# Mutations in a minibinder against a metal-sulfur cluster assembly factor

The target was the metal-sulfur cluster assembly factor of a Gemmatimonadota bacterium.

Target sequence: MLAVLDEVLDPELPISVVELGLVYGVDFRDGRATVDLTFTATACPCMDFIRQDVTDRIEREPWVRSVEINEVWDPPWTTARISEDGRRKLGRLGVGA

Starting binder sequence: SEEKREAVAILLEYIAYNTRLTARFIRRNPFESEGALLSIVRYYIRLVRTTLQRIRNILEAPN

Predicted structure:
Amino acid sequence: MLAVLDEVLDPELPISVVELGLVYGVDFRDGRATVDLTFTATACPCMDFIRQDVTDRIEREPWVRSVEINEVWDPPWTTARISEDGRRKLGRLGVGA
Amino acid sequence: SEEKREAVAILLEYIAYNTRLTARFIRRNPFESEGALLSIVRYYIRLVRTTLQRIRNILEAPN
């Protein structure tokens, strides 16, 4: 399930939502996918873009019958959650960490 | 260099990804006003401008 989400890109930074550290939890059971997502910003269309894109990507998997997205804000996201791979990609792309 | 070419390609693909995502979002989400639609499009335009600037910076860098 995390490999699927690694294909979903953040609408502000050119790395995946997994590499950015936005995925707090994933559960897949009996065709039901549950994703605990956080966000770097509380306003703007980013949250809705990510919700839609995560849902769309997971629904393409043949074993998935339903997707639930839970917004989680505790603990708050910080830049410490960006993965080593994510930091490396941002550096290669000229994006300051 | 090969690293520059790959970085440019990734950023171009990122623009394409967000173009498709934005268009799909607009189709699926009715807006109560043209102001709300304009806000979504402005967000996308800013993303494209920023990403194009990153591409330019990569190409102009001394490595």

Nothing was measured in a laboratory: the structures were computed, and each effect was judged from the predicted interface.

## F25Y + R28E

On the starting design, which served as the template, F25Y + R28E was predicted to be damaging. Binder Phe25 had rested against target Asp48, Phe49 and Gln52, while binder Arg28 formed a salt bridge with target Asp56. A glutamate there might repel the aspartate, but the variant could not be placed reliably, and either mutation could have been responsible.

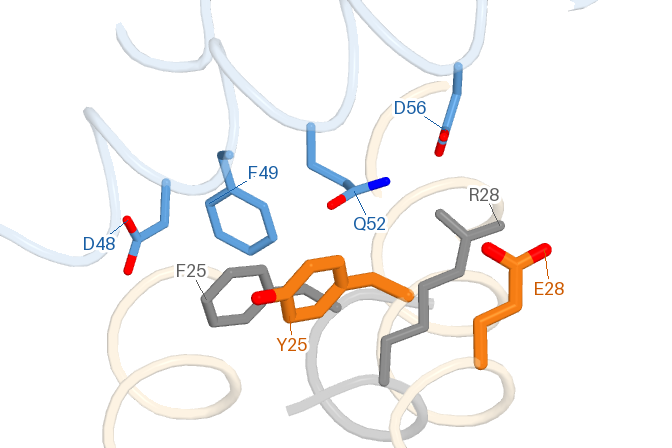
F25Y + R28E beside target Asp48, Phe49, Gln52 and Asp56, with old side chains gray, new ones orange and target residues blue. Only one of the repeated predictions is pictured each time, with dashes for its possible hydrogen bonds; the text follows the consensus of the predictions, so the two can differ.

## A7Y + I10T + L11F

Predicted binding was much weaker with A7Y + I10T + L11F. In the template, Ile10 and Leu11 met target Leu93, Leu11 also reached target Pro14, and Ala7 grazed the surface. No dependable binding geometry emerged. The new rings may have crowded this hydrophobic patch, or threonine may have covered it poorly.

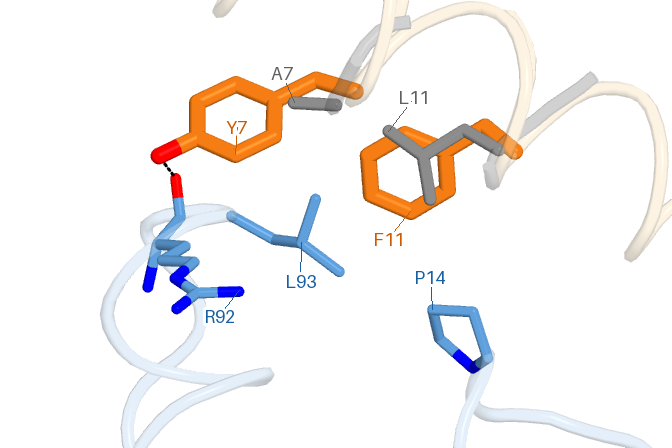
L11F and A7Y with target Pro14, Arg92 and Leu93.

## A7L

A7L was predicted to be tolerated, leaving binding about unchanged. Leucine lay against target Arg92 and Leu93, which alanine had scarcely reached, and binder Glu3 and Arg24 gained salt bridges. Binder Leu47 and Ile58, however, lost their contacts with target Pro11 and Leu93, perhaps cancelling the gain. The mutation was not adopted.

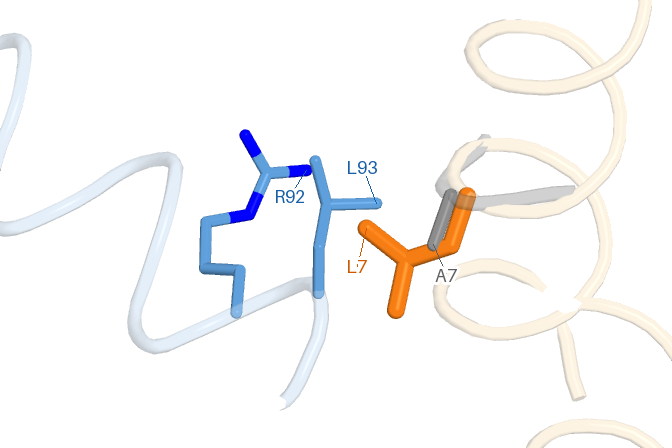
A7L with target Arg92 and Leu93.

## L11A

L11A was predicted to be severely damaging. Binder Leu11 had spanned target Pro14 and Leu93, and without it the complex had no reliable arrangement. A methyl group was probably too short to cover these two nonpolar side chains.

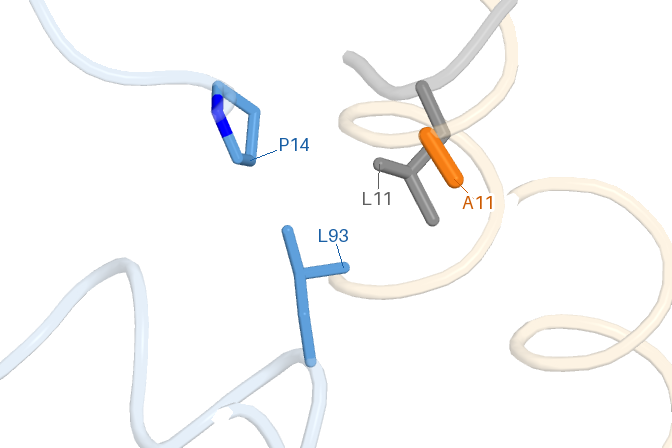
L11A with target Pro14 and Leu93.

## T22A + R28G

With T22A + R28G, predicted binding was weaker. Binder Thr22 had only brushed target Phe49, whereas binder Arg28 had paired with target Asp56. Glycine cannot form that salt bridge and tends to loosen helices, a plausible explanation, although the mutations were not separated and the variant's placement was uncertain.

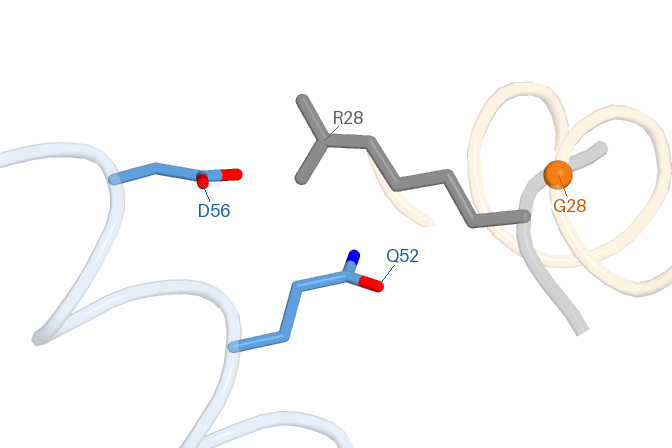
R28G, with the variant superimposed on the template's pose, near target Gln52 and Asp56.

## Y14F + I58M

The pair Y14F + I58M was predicted to be damaging. Binder Tyr14 had nestled into a target loop, hydrogen bonding to the backbone of Asp10, Glu12 and Leu13, while binder Ile58 touched target Leu93. Phenylalanine lacks the hydroxyl for such bonds, but with two mutations and no trustworthy geometry, the cause remained open.

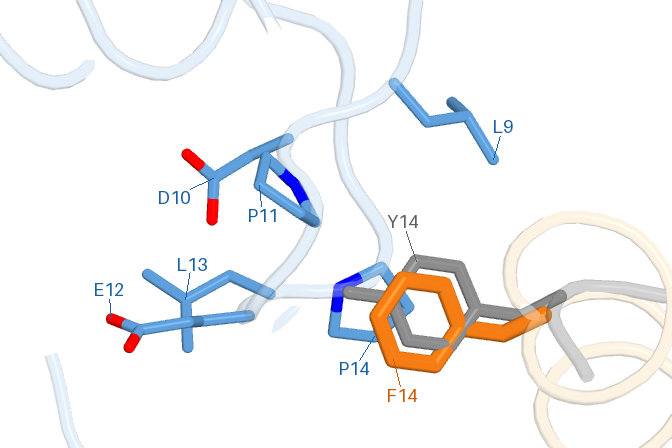
Y14F with the target loop from Leu9 to Pro14.

## L21S

Predicted binding was much stronger with L21S, and this variant became the template. Binder Leu21 had pressed against target Phe49 and Asp53. Serine instead hydrogen bonded to target Gln52 and Asp53, and the binder backbone at Ser21 and Phe25 also bonded to Gln52. Binder Arg24 added a salt bridge to target Asp53, and binder Tyr17 reached target Val8.

A small hydroxyl-bearing side chain probably suited this polar spot because it offered the carboxylate a partner where leucine had merely shielded it from water. Its size may also have let the helix settle closer.

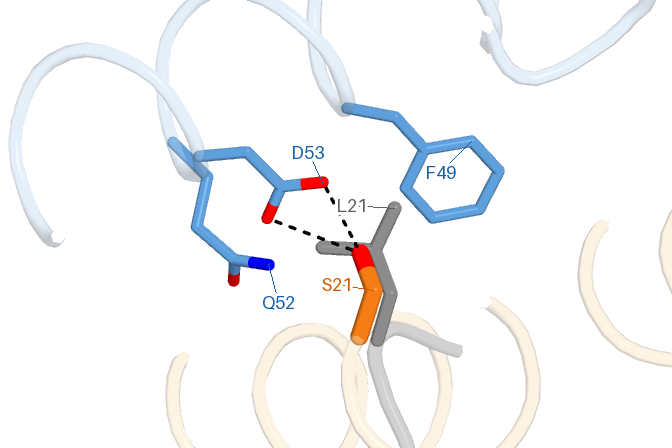
L21S with target Phe49, Gln52 and Asp53.

## S21L + R42E

Against the Ser21 template, S21L + R42E was predicted to be strongly damaging. Leucine returned to target Phe49 and Asp53, and the hydrogen bonds from binder positions 21, 25 and 28 to target Gln52 disappeared. Binder position 42 made no lasting contact with either charge, so the reversal of L21S was the likelier cause.

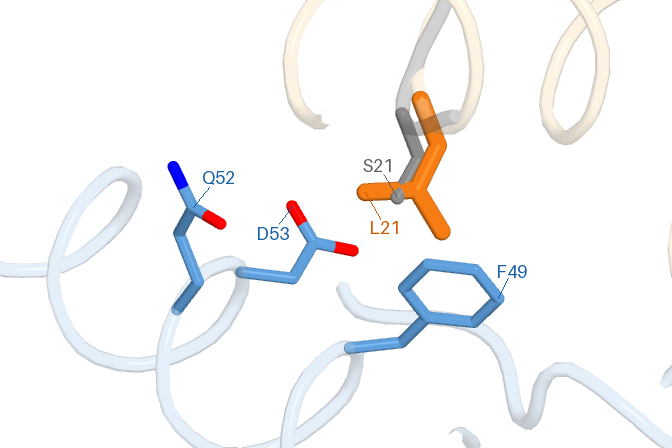
S21L with target Phe49, Gln52 and Asp53.

## A7M + Y43V

A7M + Y43V made predicted binding much weaker. Binder Tyr43 had contacted target Pro11, Pro45, Cys46 and Phe49 and bonded to the Pro11 backbone; valine reached only Cys46. Binder Ser21 and Phe25 also lost their bonds to target Gln52. Since binder Met7 added packing against target Leu93, the missing ring seemed the more probable culprit.

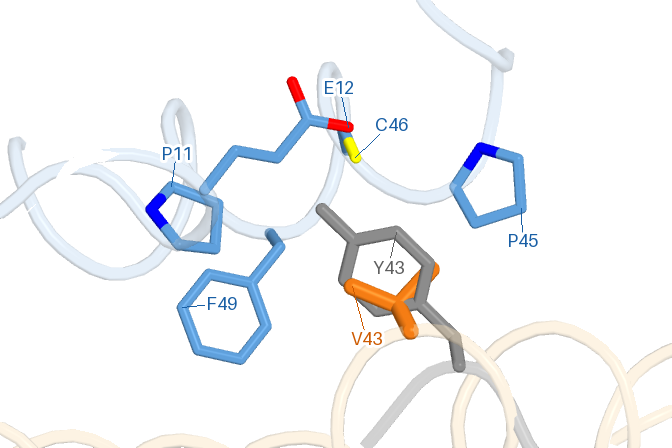
Y43V with target Pro11, Glu12, Pro45, Cys46 and Phe49.

## S21L + R28K + P30E

The combination S21L + R28K + P30E was predicted to be highly damaging. Leucine again set hydrocarbon against target Asp53 in place of serine's hydrogen bonds. Binder Lys28 preserved the salt bridge to target Asp56 but not arginine's contact with Gln52, and binder loop position 30 remained unengaged. The result was consistent with a preference for serine at binder position 21.

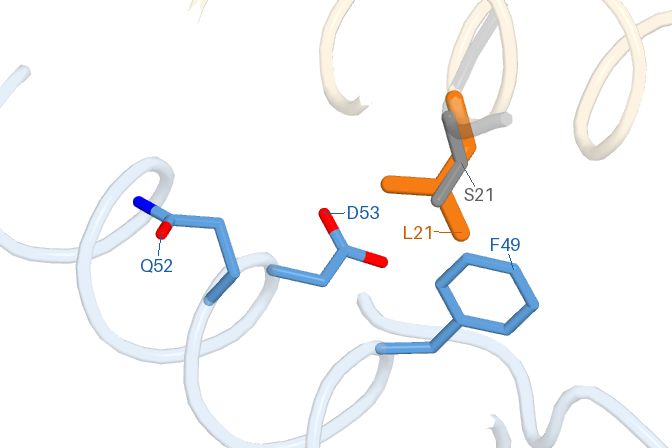
S21L beside target Phe49, Gln52 and Asp53.

## Y14F

On its own, Y14F gave weaker predicted binding. The ring still lay along the target loop, now from Pro11 to Pro14, but the hydrogen bonds to the loop's backbone were gone. Binder Tyr43 also lost its bond to target Pro11. As only a hydroxyl had been removed, packing alone was apparently an incomplete substitute for these polar anchors.

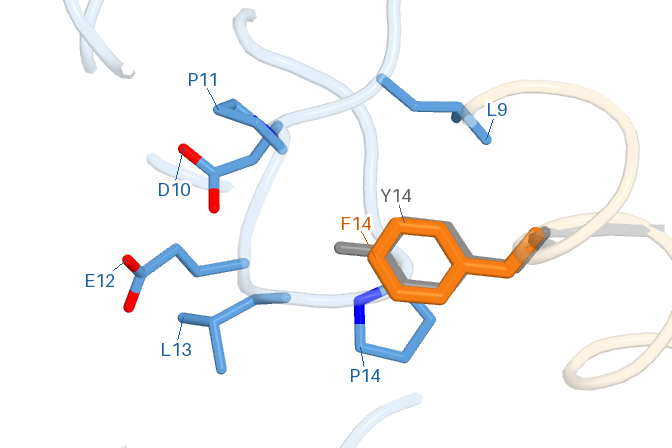
Y14F beside target residues Leu9 through Pro14.

## S21D + F25W + L47M

Predicted binding was far weaker for S21D + F25W + L47M, and no credible docking arrangement was found. Aspartate at binder position 21 could have repelled target Asp53, and tryptophan might have overfilled the site beside target Asp48, Phe49 and Gln52. Methionine replaced a leucine that had touched target Pro11. Their separate contributions were unresolved.

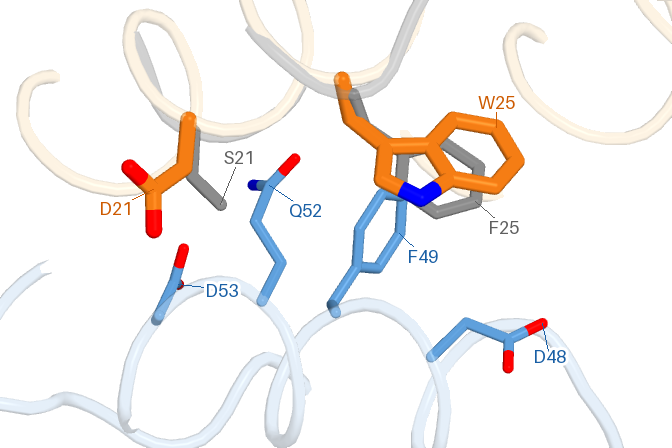
F25W and S21D, with the variant overlaid on the template's pose, near target Asp48, Phe49, Gln52 and Asp53.

## F25S + Y43W

F25S + Y43W was predicted to be damaging. Binder Ser25 hardly reached target Phe49, giving up phenylalanine's broad contact. Binder Trp43 retained target Pro11 and Phe49 but lost Pro45, Cys46 and tyrosine's hydrogen bond, while binder Ser21 let go of target Gln52. Poorer fit at either mutated site could have explained the decline.

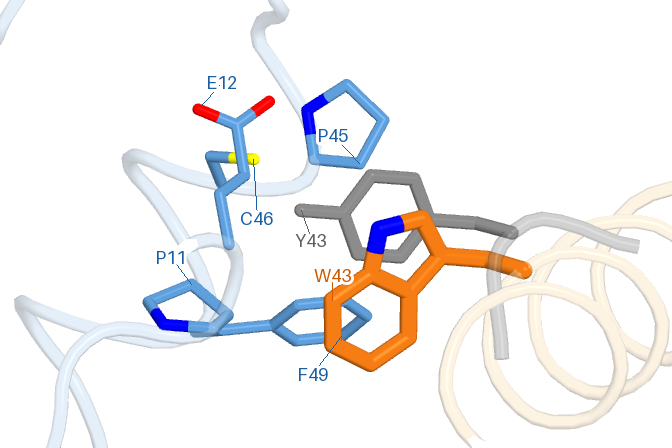
Y43W with target Pro11, Glu12, Pro45, Cys46 and Phe49.

## R28G

With R28G alone, predicted binding was weaker. In this template Arg28 both paired with target Asp56 and lay against target Gln52, to which it hydrogen bonded. Glycine did none of this, and binder Ser21 and Phe25 each lost a bond to Gln52, suggesting that arginine also steadied its neighbors.

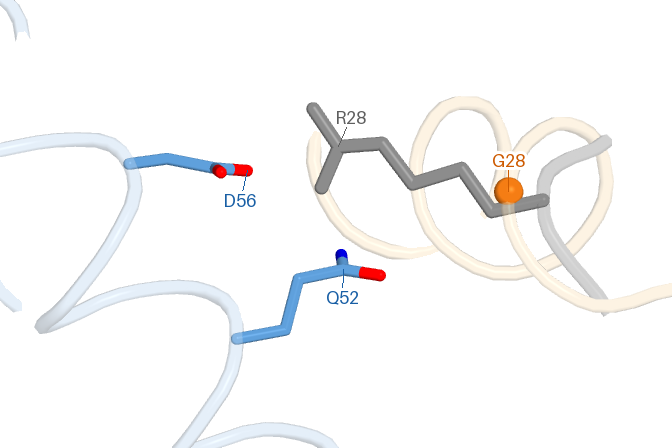
R28G with target Gln52 and Asp56.

## R28L

R28L was predicted to be damaging. Leucine still touched target Gln52, but the salt bridge to target Asp56 vanished, as did the bonds to Gln52 from binder positions 21, 25 and 28. Because leucine favors helices, lost polar interactions explained both Arg28 replacements better than glycine's flexibility did.

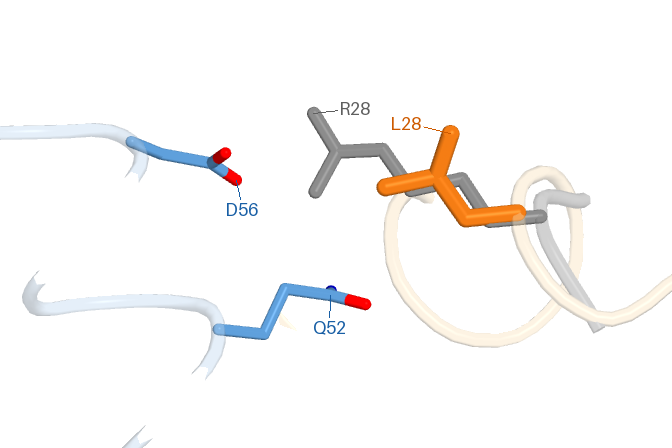
R28L with target Gln52 and Asp56.

## R24E + F25L

R24E + F25L left predicted binding much weaker. Binder Arg24 had bridged target Asp53 and Asp56, whereas glutamate brought a negative charge close to Asp56. Binder Leu25 kept all of phenylalanine's partners. Charge reversal was therefore the more convincing explanation, although it was not tested alone.

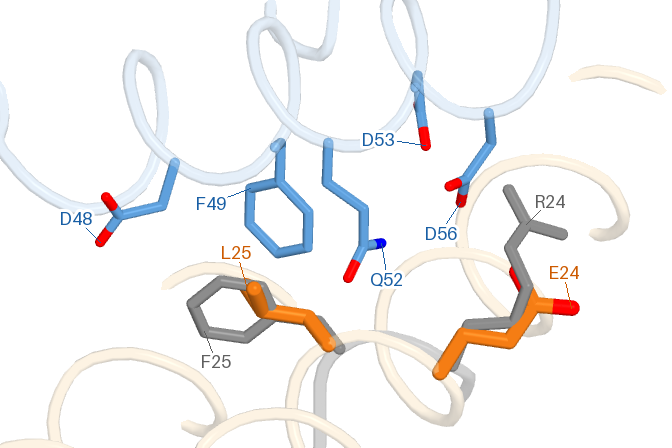
F25L and R24E with target Asp48, Phe49, Gln52, Asp53 and Asp56.

## A7L + N18L + S39E

A7L + N18L + S39E was predicted to be advantageous, and all three mutations entered the template. Binder Leu7 met target Arg92 and Leu93, binder Leu18 covered target Pro11, which asparagine had only skimmed, and binder Glu39 had no regular partner. Binder Tyr14 gained a bond to the target Pro11 backbone, and binder Tyr43 and Leu47 engaged target Glu12, although the side chains of binder Ser21 and Arg28 stopped bonding to target Gln52.

A7L had been neutral on the starting design, so a better nonpolar match to the proline was an attractive explanation, but N18L was never isolated.

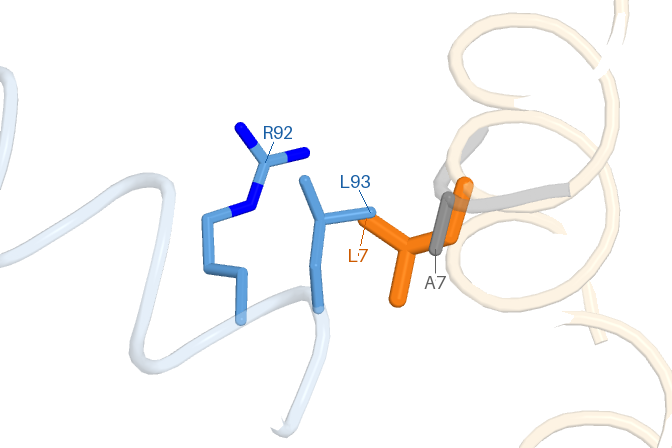
A7L beside target Arg92 and Leu93.

## Y17R + R24N

Predicted binding was far weaker with Y17R + R24N. Binder Tyr17 had rested on target Val8 and Leu9 while hydrogen bonding to the Leu9 backbone and Asp53. The variant's position was uncertain. Flexible arginine probably could not reproduce the ring's fit, and neutral asparagine could not replace the salt bridges from binder Arg24 to target Asp53 and Asp56.

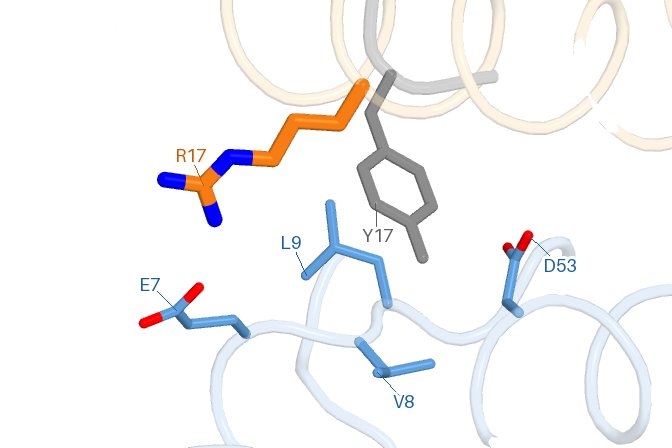
Y17R with target Glu7, Val8, Leu9 and Asp53.

## I45R + T51N

Predicted binding was stronger with I45R + T51N, which became the template. Neither binder position made a persistent target contact before or after mutation. Elsewhere, binder Arg54 gained a hydrogen bond to the backbone of target Glu12, and binder Tyr17 lost touch with target Val8. The contacts did not clearly account for the improvement.

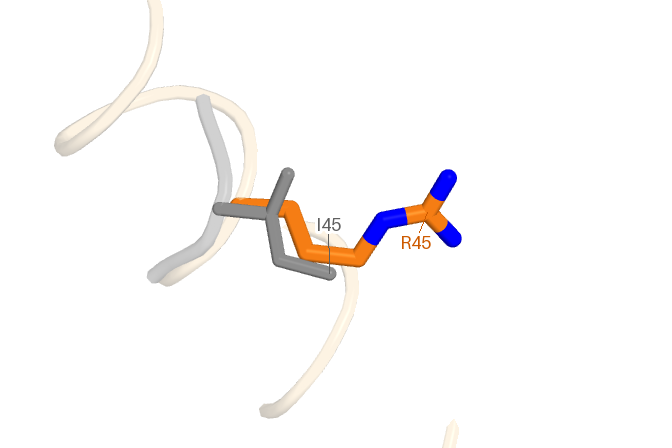
I45R, with no target residue near enough to be drawn.

## What the predictions favored

The best design carried A7L + N18L + L21S + S39E + I45R + T51N. Its interface was modelled with confidence, and its predicted binding was much stronger than that of the starting design.

Final binder sequence: SEEKRELVAILLEYIAYLTRSTARFIRRNPFESEGALLEIVRYYRRLVRTNLQRIRNILEAPN

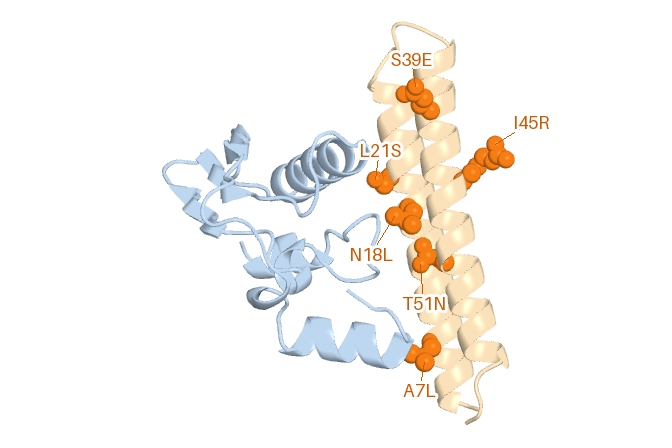
The final complex, with the target pale blue, the binder pale orange and side chains that differ from the start as orange spheres.

Along the target loop from Leu9 to Pro14, the predictions favored tyrosines that combined packing with hydrogen bonding, at binder positions 14, 17 and 43. The evidence for the hydroxyl was clearest at Tyr14. Around them lay nonpolar binder side chains: Leu11, especially, against target Pro14 and Leu93, Leu18 against target Pro11, and Phe25 against target Phe49.

Opposite target Gln52, Asp53 and Asp56, the preferred binder residues were a small, neutral hydrogen-bonding serine at position 21 and arginines at 24 and 28.

Single mutations argued against leucine at binder position 21, alanine at 11, phenylalanine at 14, and glycine or leucine at 28. Combined mutations suggested, less directly, avoiding acidic residues opposite the target's aspartates and leaving binder Tyr17 and Tyr43 intact.